The starting design is a nanobody that has no well-defined position on its target in the models. That target is a bacterial protein containing a HicB-like antitoxin domain, and the sequence used here may cover only part of it.

Target sequence: MKRQYLVRIDKDVDSDWGASVPDLPGCVATGKTIDVALRRIESAIELHLRGLREDGIRVPPPRQRAVRPHRTPKQVRFYATVEVAA

Starting nanobody: QVQLQESGGGLVQPGSSLRLSCAASGFTFRLYAMHWVRQAPGKGPEWVSIIFLDPSIKNYATSVKGRFSISRDNPSKTLYLQMNSLRPEDSAVYYCAREDRYYGFGGGSLSAIGYRGQGTQVTVSS

Co-folded model of the target and the binder:
Amino acid sequence: MKRQYLVRIDKDVDSDWGASVPDLPGCVATGKTIDVALRRIESAIELHLRGLREDGIRVPPPRQRAVRPHRTPKQVRFYATVEVAA
Amino acid sequence: QVQLQESGGGLVQPGSSLRLSCAASGFTFRLYAMHWVRQAPGKGPEWVSIIFLDPSIKNYATSVKGRFSISRDNPSKTLYLQMNSLRPEDSAVYYCAREDRYYGFGGGSLSAIGYRGQGTQVTVSS
Repeated sequence: MKRQYLVRIDKDVDSDWGASVPDLPGCVATGKTIDVALRRIESAIELHLRGLREDGIRVPPPRQRAVRPHRTPKQVRFYATVEVAA
Repeated sequence: QVQLQESGGGLVQPGSSLRLSCAASGFTFRLYAMHWVRQAPGKGPEWVSIIFLDPSIKNYATSVKGRFSISRDNPSKTLYLQMNSLRPEDSAVYYCAREDRYYGFGGGSLSAIGYRGQGTQVTVSS
């Protein structure tokens, strides 16, 4: 079964690219490029979901896309969808 | 109720080692990325290290890379920081912190770091 999770991508002037998952608190990854951060967050989601199932915790369902990208000269935030095997 | 309690600090001489511990409760520890943060007197907080859900994936501030090692023991819900080759500039209160889905790592924003405990004092003095 495959699930599509919303992923938030962030960067400020002094950071690597950060990826986080609003539906999965604590599930984060980083990368020097967007592509690396996205690949790493996909793996982090899979690990997170496996951990929930092993503990018998209900897997939070994916929620709808967040609505507002944010971009200033010093900060970028946008959203992507990542599909993982649930 | 999220609780984090740091321990293992002390007064040591330069070149010494210390191992800090952080006991976690009130949340599913192994499903959160975890941080160490430190704050010297009269200064703002400084990010030190992160460990991810995959415990083999870690990152460090440049000022401590090669000297400090972060680890976690998920069954005991404990986060560790092994500090080797301590220097006077490492003197600070050290806090463990839970990642709360905030942006920014490294030199950016420390406000991404959620709840932290009372901290443990590390003093490196000759």

All structures and binding effects here are inferred by computation, not observed in the lab. Residues are numbered sequentially along each chain, with no antibody numbering scheme. Each step changes the best design so far, called the parent.

## Step 1: I57Q

The predicted verdict on I57Q is a gain. With isoleucine at this CDR2 position the nanobody has no settled placement; with glutamine it finds one, and Q57 grazes target R40. A polar amide is plausibly a better neighbor for arginine than a hydrocarbon is. This variant becomes the parent.

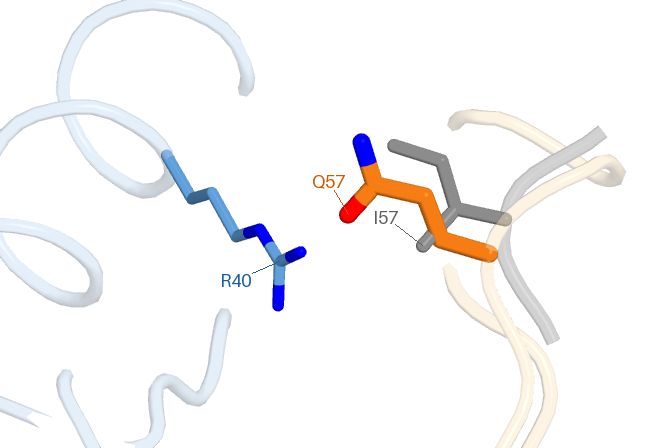
I57Q beside target R40, with the old side chain in gray, the new one in orange and the target in blue. Throughout, dashed lines are the polar contacts of just the one model drawn; some don't hold up in repeat predictions, and the text doesn't count them.

## Step 2: A33I

Compared with the parent, A33I produces far looser predicted binding. In CDR1, A33 forms a backbone-to-backbone hydrogen bond with target G26, and with isoleucine the nanobody no longer docks reliably. Such a bond draws the chains close, probably leaving no room for a branched side chain. Alanine stays.

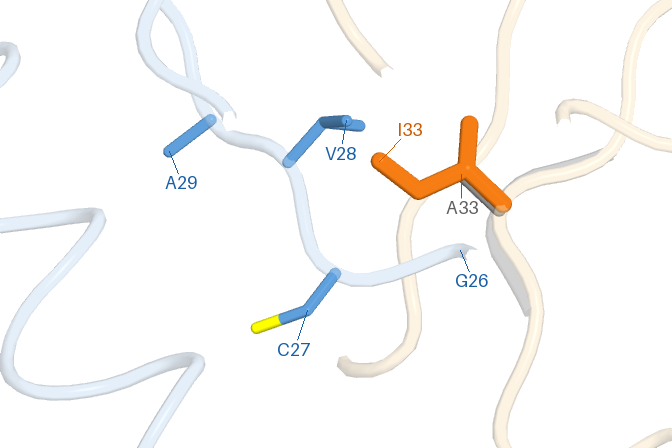
A33I laid onto the parent's pose, with target G26, C27, V28 and A29.

## Step 3: R30G

The R30G variant is predicted to be a weaker binder than the parent. R30 in CDR1 forms salt bridges with target E54 and D55, rests against target G51 and hydrogen-bonds to its backbone. Glycine keeps no lasting contact, which suggests that this acidic patch needs a positive partner. The change is dropped.

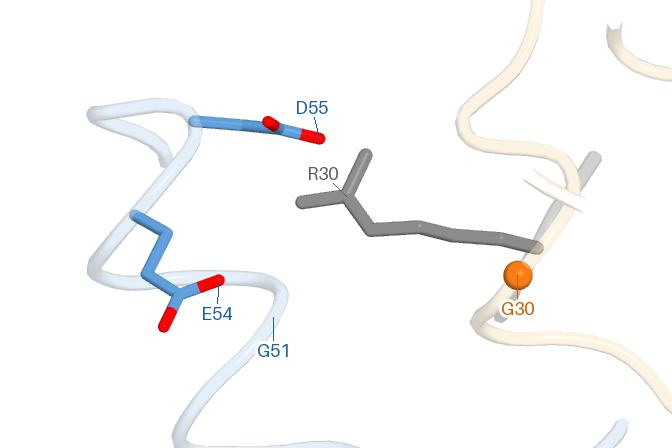
R30G with target G51, E54 and D55.

## Step 4: L31Y

For L31Y, the computed verdict is a loss. L31 in CDR1 nestles against target H48, G51 and L52, with a backbone hydrogen bond to H48. Tyrosine keeps those neighbors and adds hydrogen bonds to target D55 and the G51 backbone, while binder Q57 settles against target R40.

However, the bond to H48 disappears, as does the contact of binder Y102 with target R8. The larger ring may disturb the fit more than its new bonds can repay, and it is not kept.

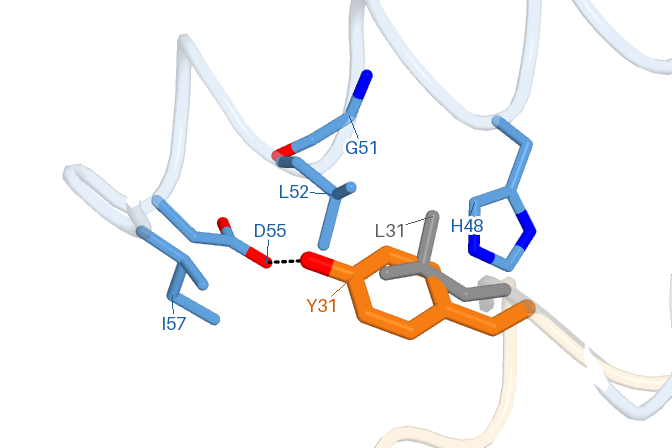
L31Y with target H48, G51, L52, D55 and I57.

## Step 5: E99W

Putting E99W into the binder loosens modelled binding relative to the parent. E99 in CDR3 lies against target G26 and V28, whereas the tryptophan variant has no dependable pose. The indole is probably too bulky for this spot, so the parent stands.

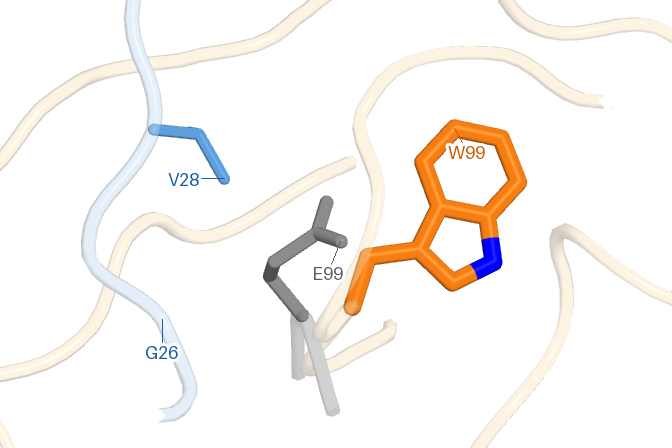
E99W with target G26 and V28.

## Step 6: E99D

The E99D variant is expected to bind about as well as the parent. Aspartate keeps the charge but is one carbon shorter, and it only brushes target G26 and V28. Binder Y102 also loses touch with target R8. Neither that contact nor glutamate's full reach appears essential, but with nothing gained, E99 stays.

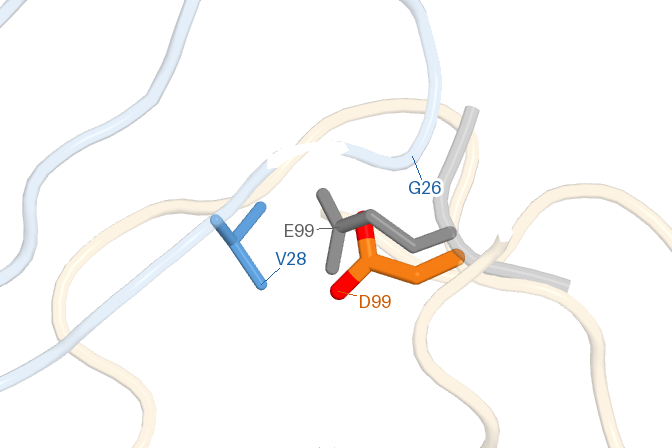
E99D with target G26 and V28.

## Step 7: Q57T

Q57T comes out as a predicted loss. The light contact with target R40 gives way to an uncertain placement of the whole nanobody. Threonine is polar but, like the original isoleucine, branches next to the backbone, so glutamine's reach and flexibility may matter too. Q57 is retained.

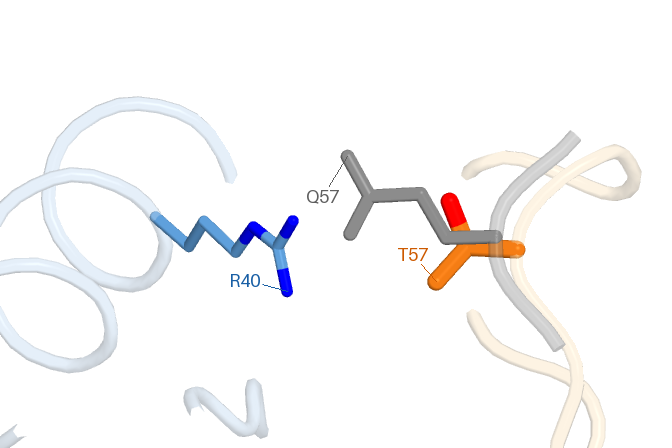
Q57T beside target R40.

## Step 8: L53F

Against the parent, L53F gives looser computed binding. L53 in CDR2 leans on target H48, and with phenylalanine no clear docking emerges. Both side chains are hydrophobic, which points to the ring's size or shape as the problem. Leucine stays.

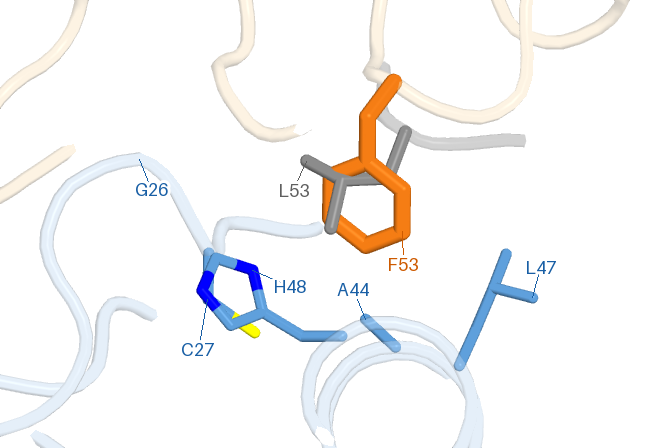
L53F with target G26, C27, A44, L47 and H48.

## Step 9: E99Y

The E99Y variant is modelled as a weaker binder than the parent. Tyrosine merely skims target G26 and loses target V28, while binder Y102 trades target R8 for G18. Taken with tryptophan and aspartate, this suggests that position 99 prefers a modest, acidic side chain to an aromatic one. E99 remains.

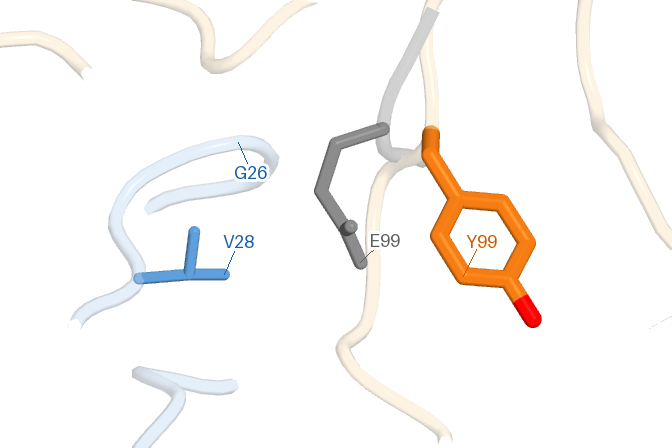
E99Y with target G26 and V28.

## Step 10: A33L

The predicted verdict on A33L is a large loss. Where alanine holds its backbone against that of target G26, leucine leaves the nanobody without a reliable pose. Moving the branch farther out than in isoleucine is no remedy, so bulk itself is the likely obstacle. The change is discarded.

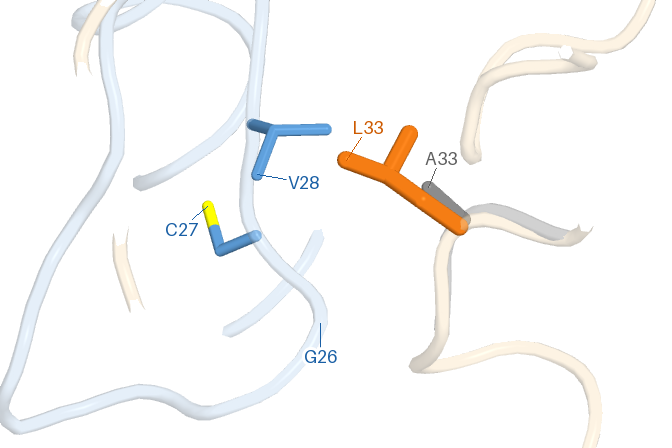
A33L laid onto the parent's pose, with target G26, C27 and V28.

## Step 11: Y32M

Y32M produces looser predicted binding than the parent shows. Y32 in CDR1 sits against target P25 and G26, and methionine touches both as well, so the contacts alone do not explain the drop. Aromatic rings often stack well on proline, which could be what methionine lacks. Tyrosine stays.

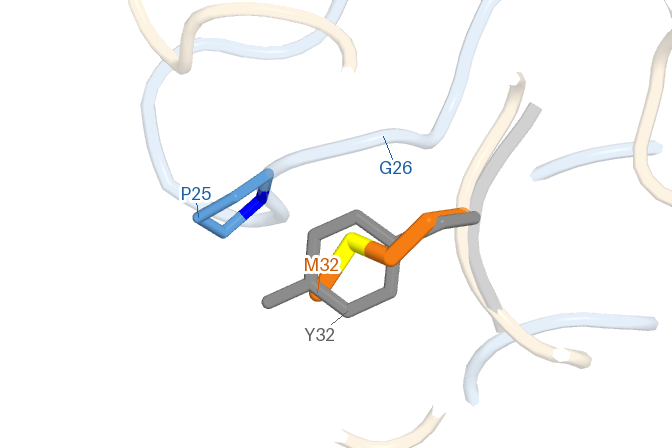
Y32M with target P25 and G26.

## Step 12: Y32I

The Y32I variant is computed to bind more weakly than the parent. Isoleucine still meets target G26 but no longer reaches P25. With two nonaromatic replacements falling short, simply being hydrophobic seems insufficient here, and Y32 is kept.

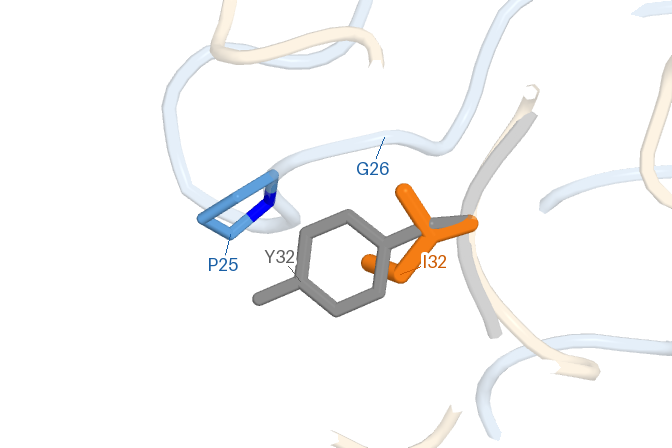
Y32I with target P25 and G26.

## Step 13: R30K

R30K registers as a predicted gain. Lysine preserves the salt bridges to target E54 and D55 and the contact with G51, but gives up arginine's hydrogen bond to the G51 backbone. The nanobody also shifts on the target, so the smaller charged tip may allow a better overall fit. The new parent carries R30K/I57Q.

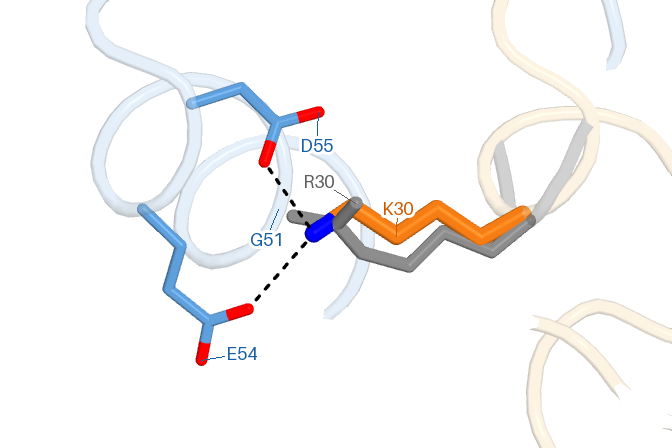
R30K with target G51, E54 and D55.

## Step 14: L31Y alongside K30

On this parent, L31Y produces far looser modelled binding. Leucine still contacts target H48, G51 and L52 and bonds to H48 through its backbone, but this time the tyrosine variant finds no settled placement. Perhaps the shifted pose has even less room for a ring. The change is dropped again.

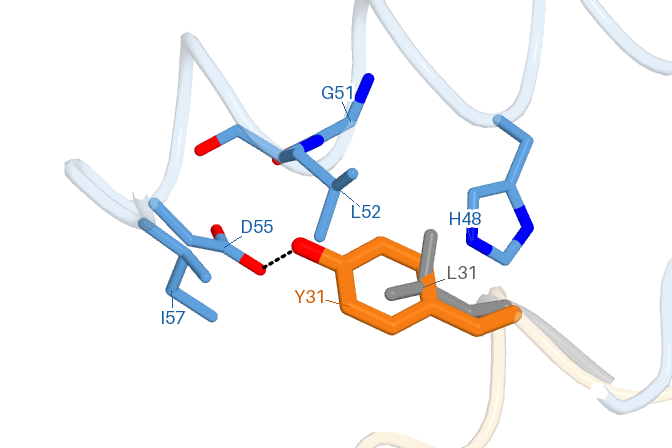
L31Y in the K30 design, with target H48, G51, L52, D55 and I57.

## Step 15: D54L

The D54L variant is predicted to be a much weaker binder than the parent. D54 in CDR2 only grazes target L47, while leucine makes fuller contact with it. That looks favorable, so the contacts do not account for the result. Aspartate may help shape the CDR2 turn or suit a solvent-exposed position, and it stays.

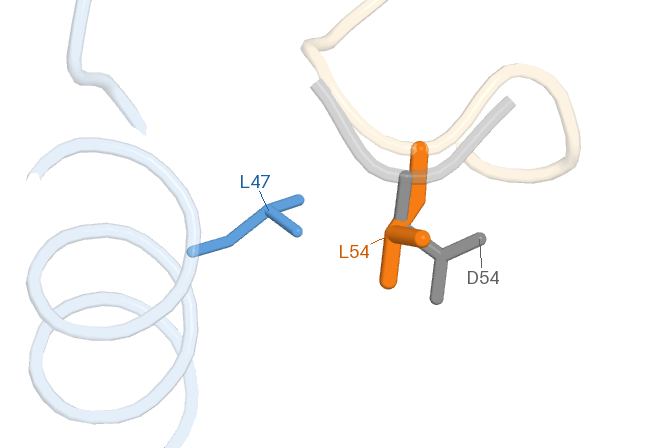
D54L beside target L47.

## Step 16: L31T

For L31T, the computed verdict is a gain. Threonine retains the backbone hydrogen bond to target H48 and the contacts with H48, G51 and L52, and binder L53 now reaches target L47. In contrast to tyrosine, a smaller residue may let both loops sit more snugly on the target helix. The parent becomes R30K/L31T/I57Q.

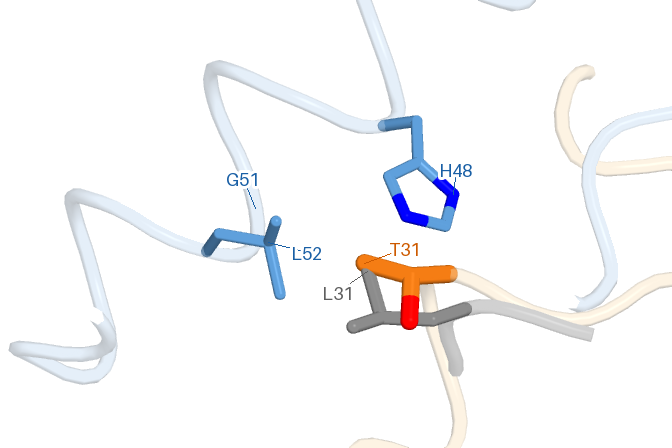
L31T with target H48, G51 and L52.

## Step 17: R101K

R101K yields predicted binding roughly equivalent to the parent's. R101 in CDR3 has no consistent partner on the target, and lysine only brushes target P25. Exchanging one positive side chain for another at the fringe seems to matter little, so R101 stays.

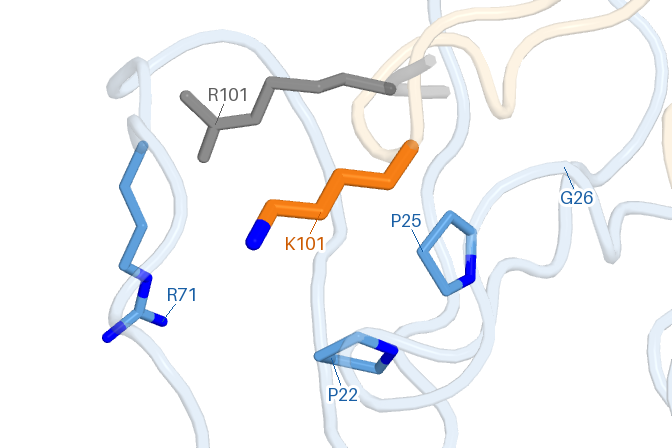
R101K with target P22, P25, G26 and R71.

## Step 18: D100S

The D100S variant is essentially no different from the parent in computed binding. Neither aspartate nor serine at this CDR3 position engages the target steadily, which probably explains why the charge is dispensable. The parent is unchanged.

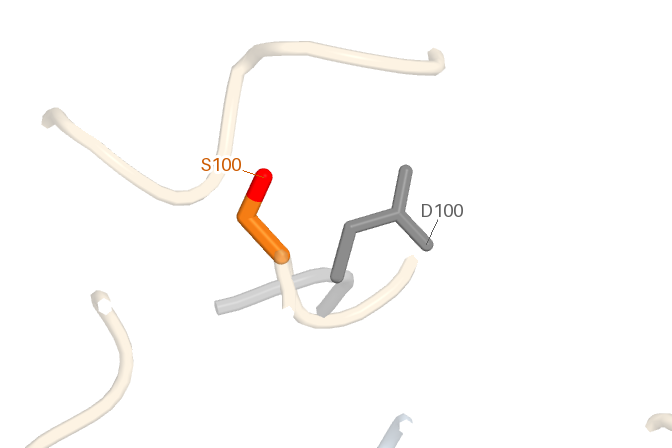
D100S, with no target residue near enough to be drawn.

## Step 19: G106Y

The predicted verdict on G106Y is neutral. G106 in CDR3 makes no lasting contact, and tyrosine just skims target D12 and S15. There seems to be room for a ring but little for it to grip, and the change is not carried forward.

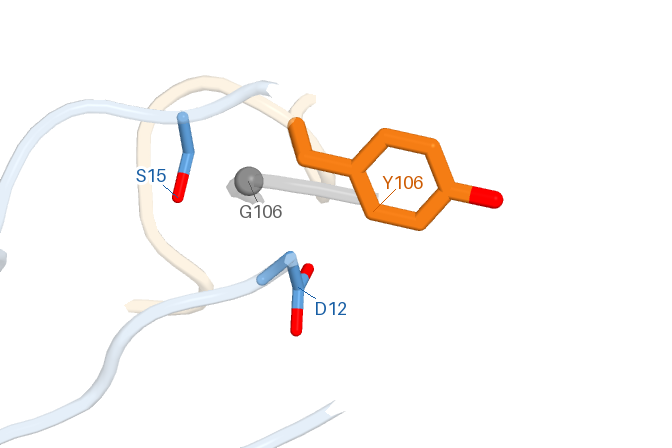
G106Y with target D12 and S15.

## The resulting design

The best design is R30K/L31T/I57Q, from step 16. It is predicted to bind far better than the starting nanobody, and its interface is modelled with confidence.

Final sequence: QVQLQESGGGLVQPGSSLRLSCAASGFTFKTYAMHWVRQAPGKGPEWVSIIFLDPSQKNYATSVKGRFSISRDNPSKTLYLQMNSLRPEDSAVYYCAREDRYYGFGGGSLSAIGYRGQGTQVTVSS

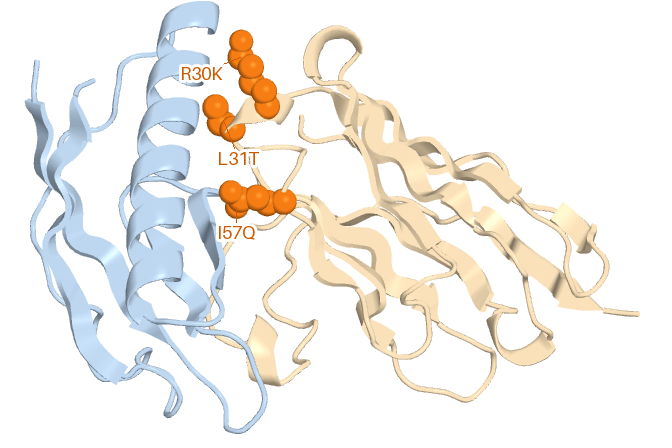
The final complex, with the target in pale blue, the binder in pale orange and the R30K/L31T/I57Q side chains as orange spheres.

## What this target wants

The predictions favor a closely fitted CDR1. Binder position 30 needs a positive charge for target E54 and D55, with lysine ahead of arginine. Position 31 does best with compact threonine against target H48, G51 and L52. Tyrosine at 32 covers target P25 and G26, and a small alanine at 33 accommodates the backbone bond to G26.

In CDR2, the models prefer leucine at 53 against target C27, L47 and H48, aspartate over leucine at 54, and a long, polar glutamine at 57 beside target R40. In CDR3, either acidic residue serves at 99, near target G26 and V28.

Other contacts belong to the final interface but go untested: binder T28 with target I57, binder F52 with the target strand from V28 to T30, binder N59 hydrogen-bonding to target T30, and binder Y103 with target R8.

Above all, the predictions argue against added bulk in the center of the interface, whether larger aliphatic residues at binder position 33 or aromatic rings at 31, 53 and 99. They also discourage stripping the side chain from 30 or the ring from 32. The changes tried at 100, 101 and 106 are tolerated but bring no predicted benefit.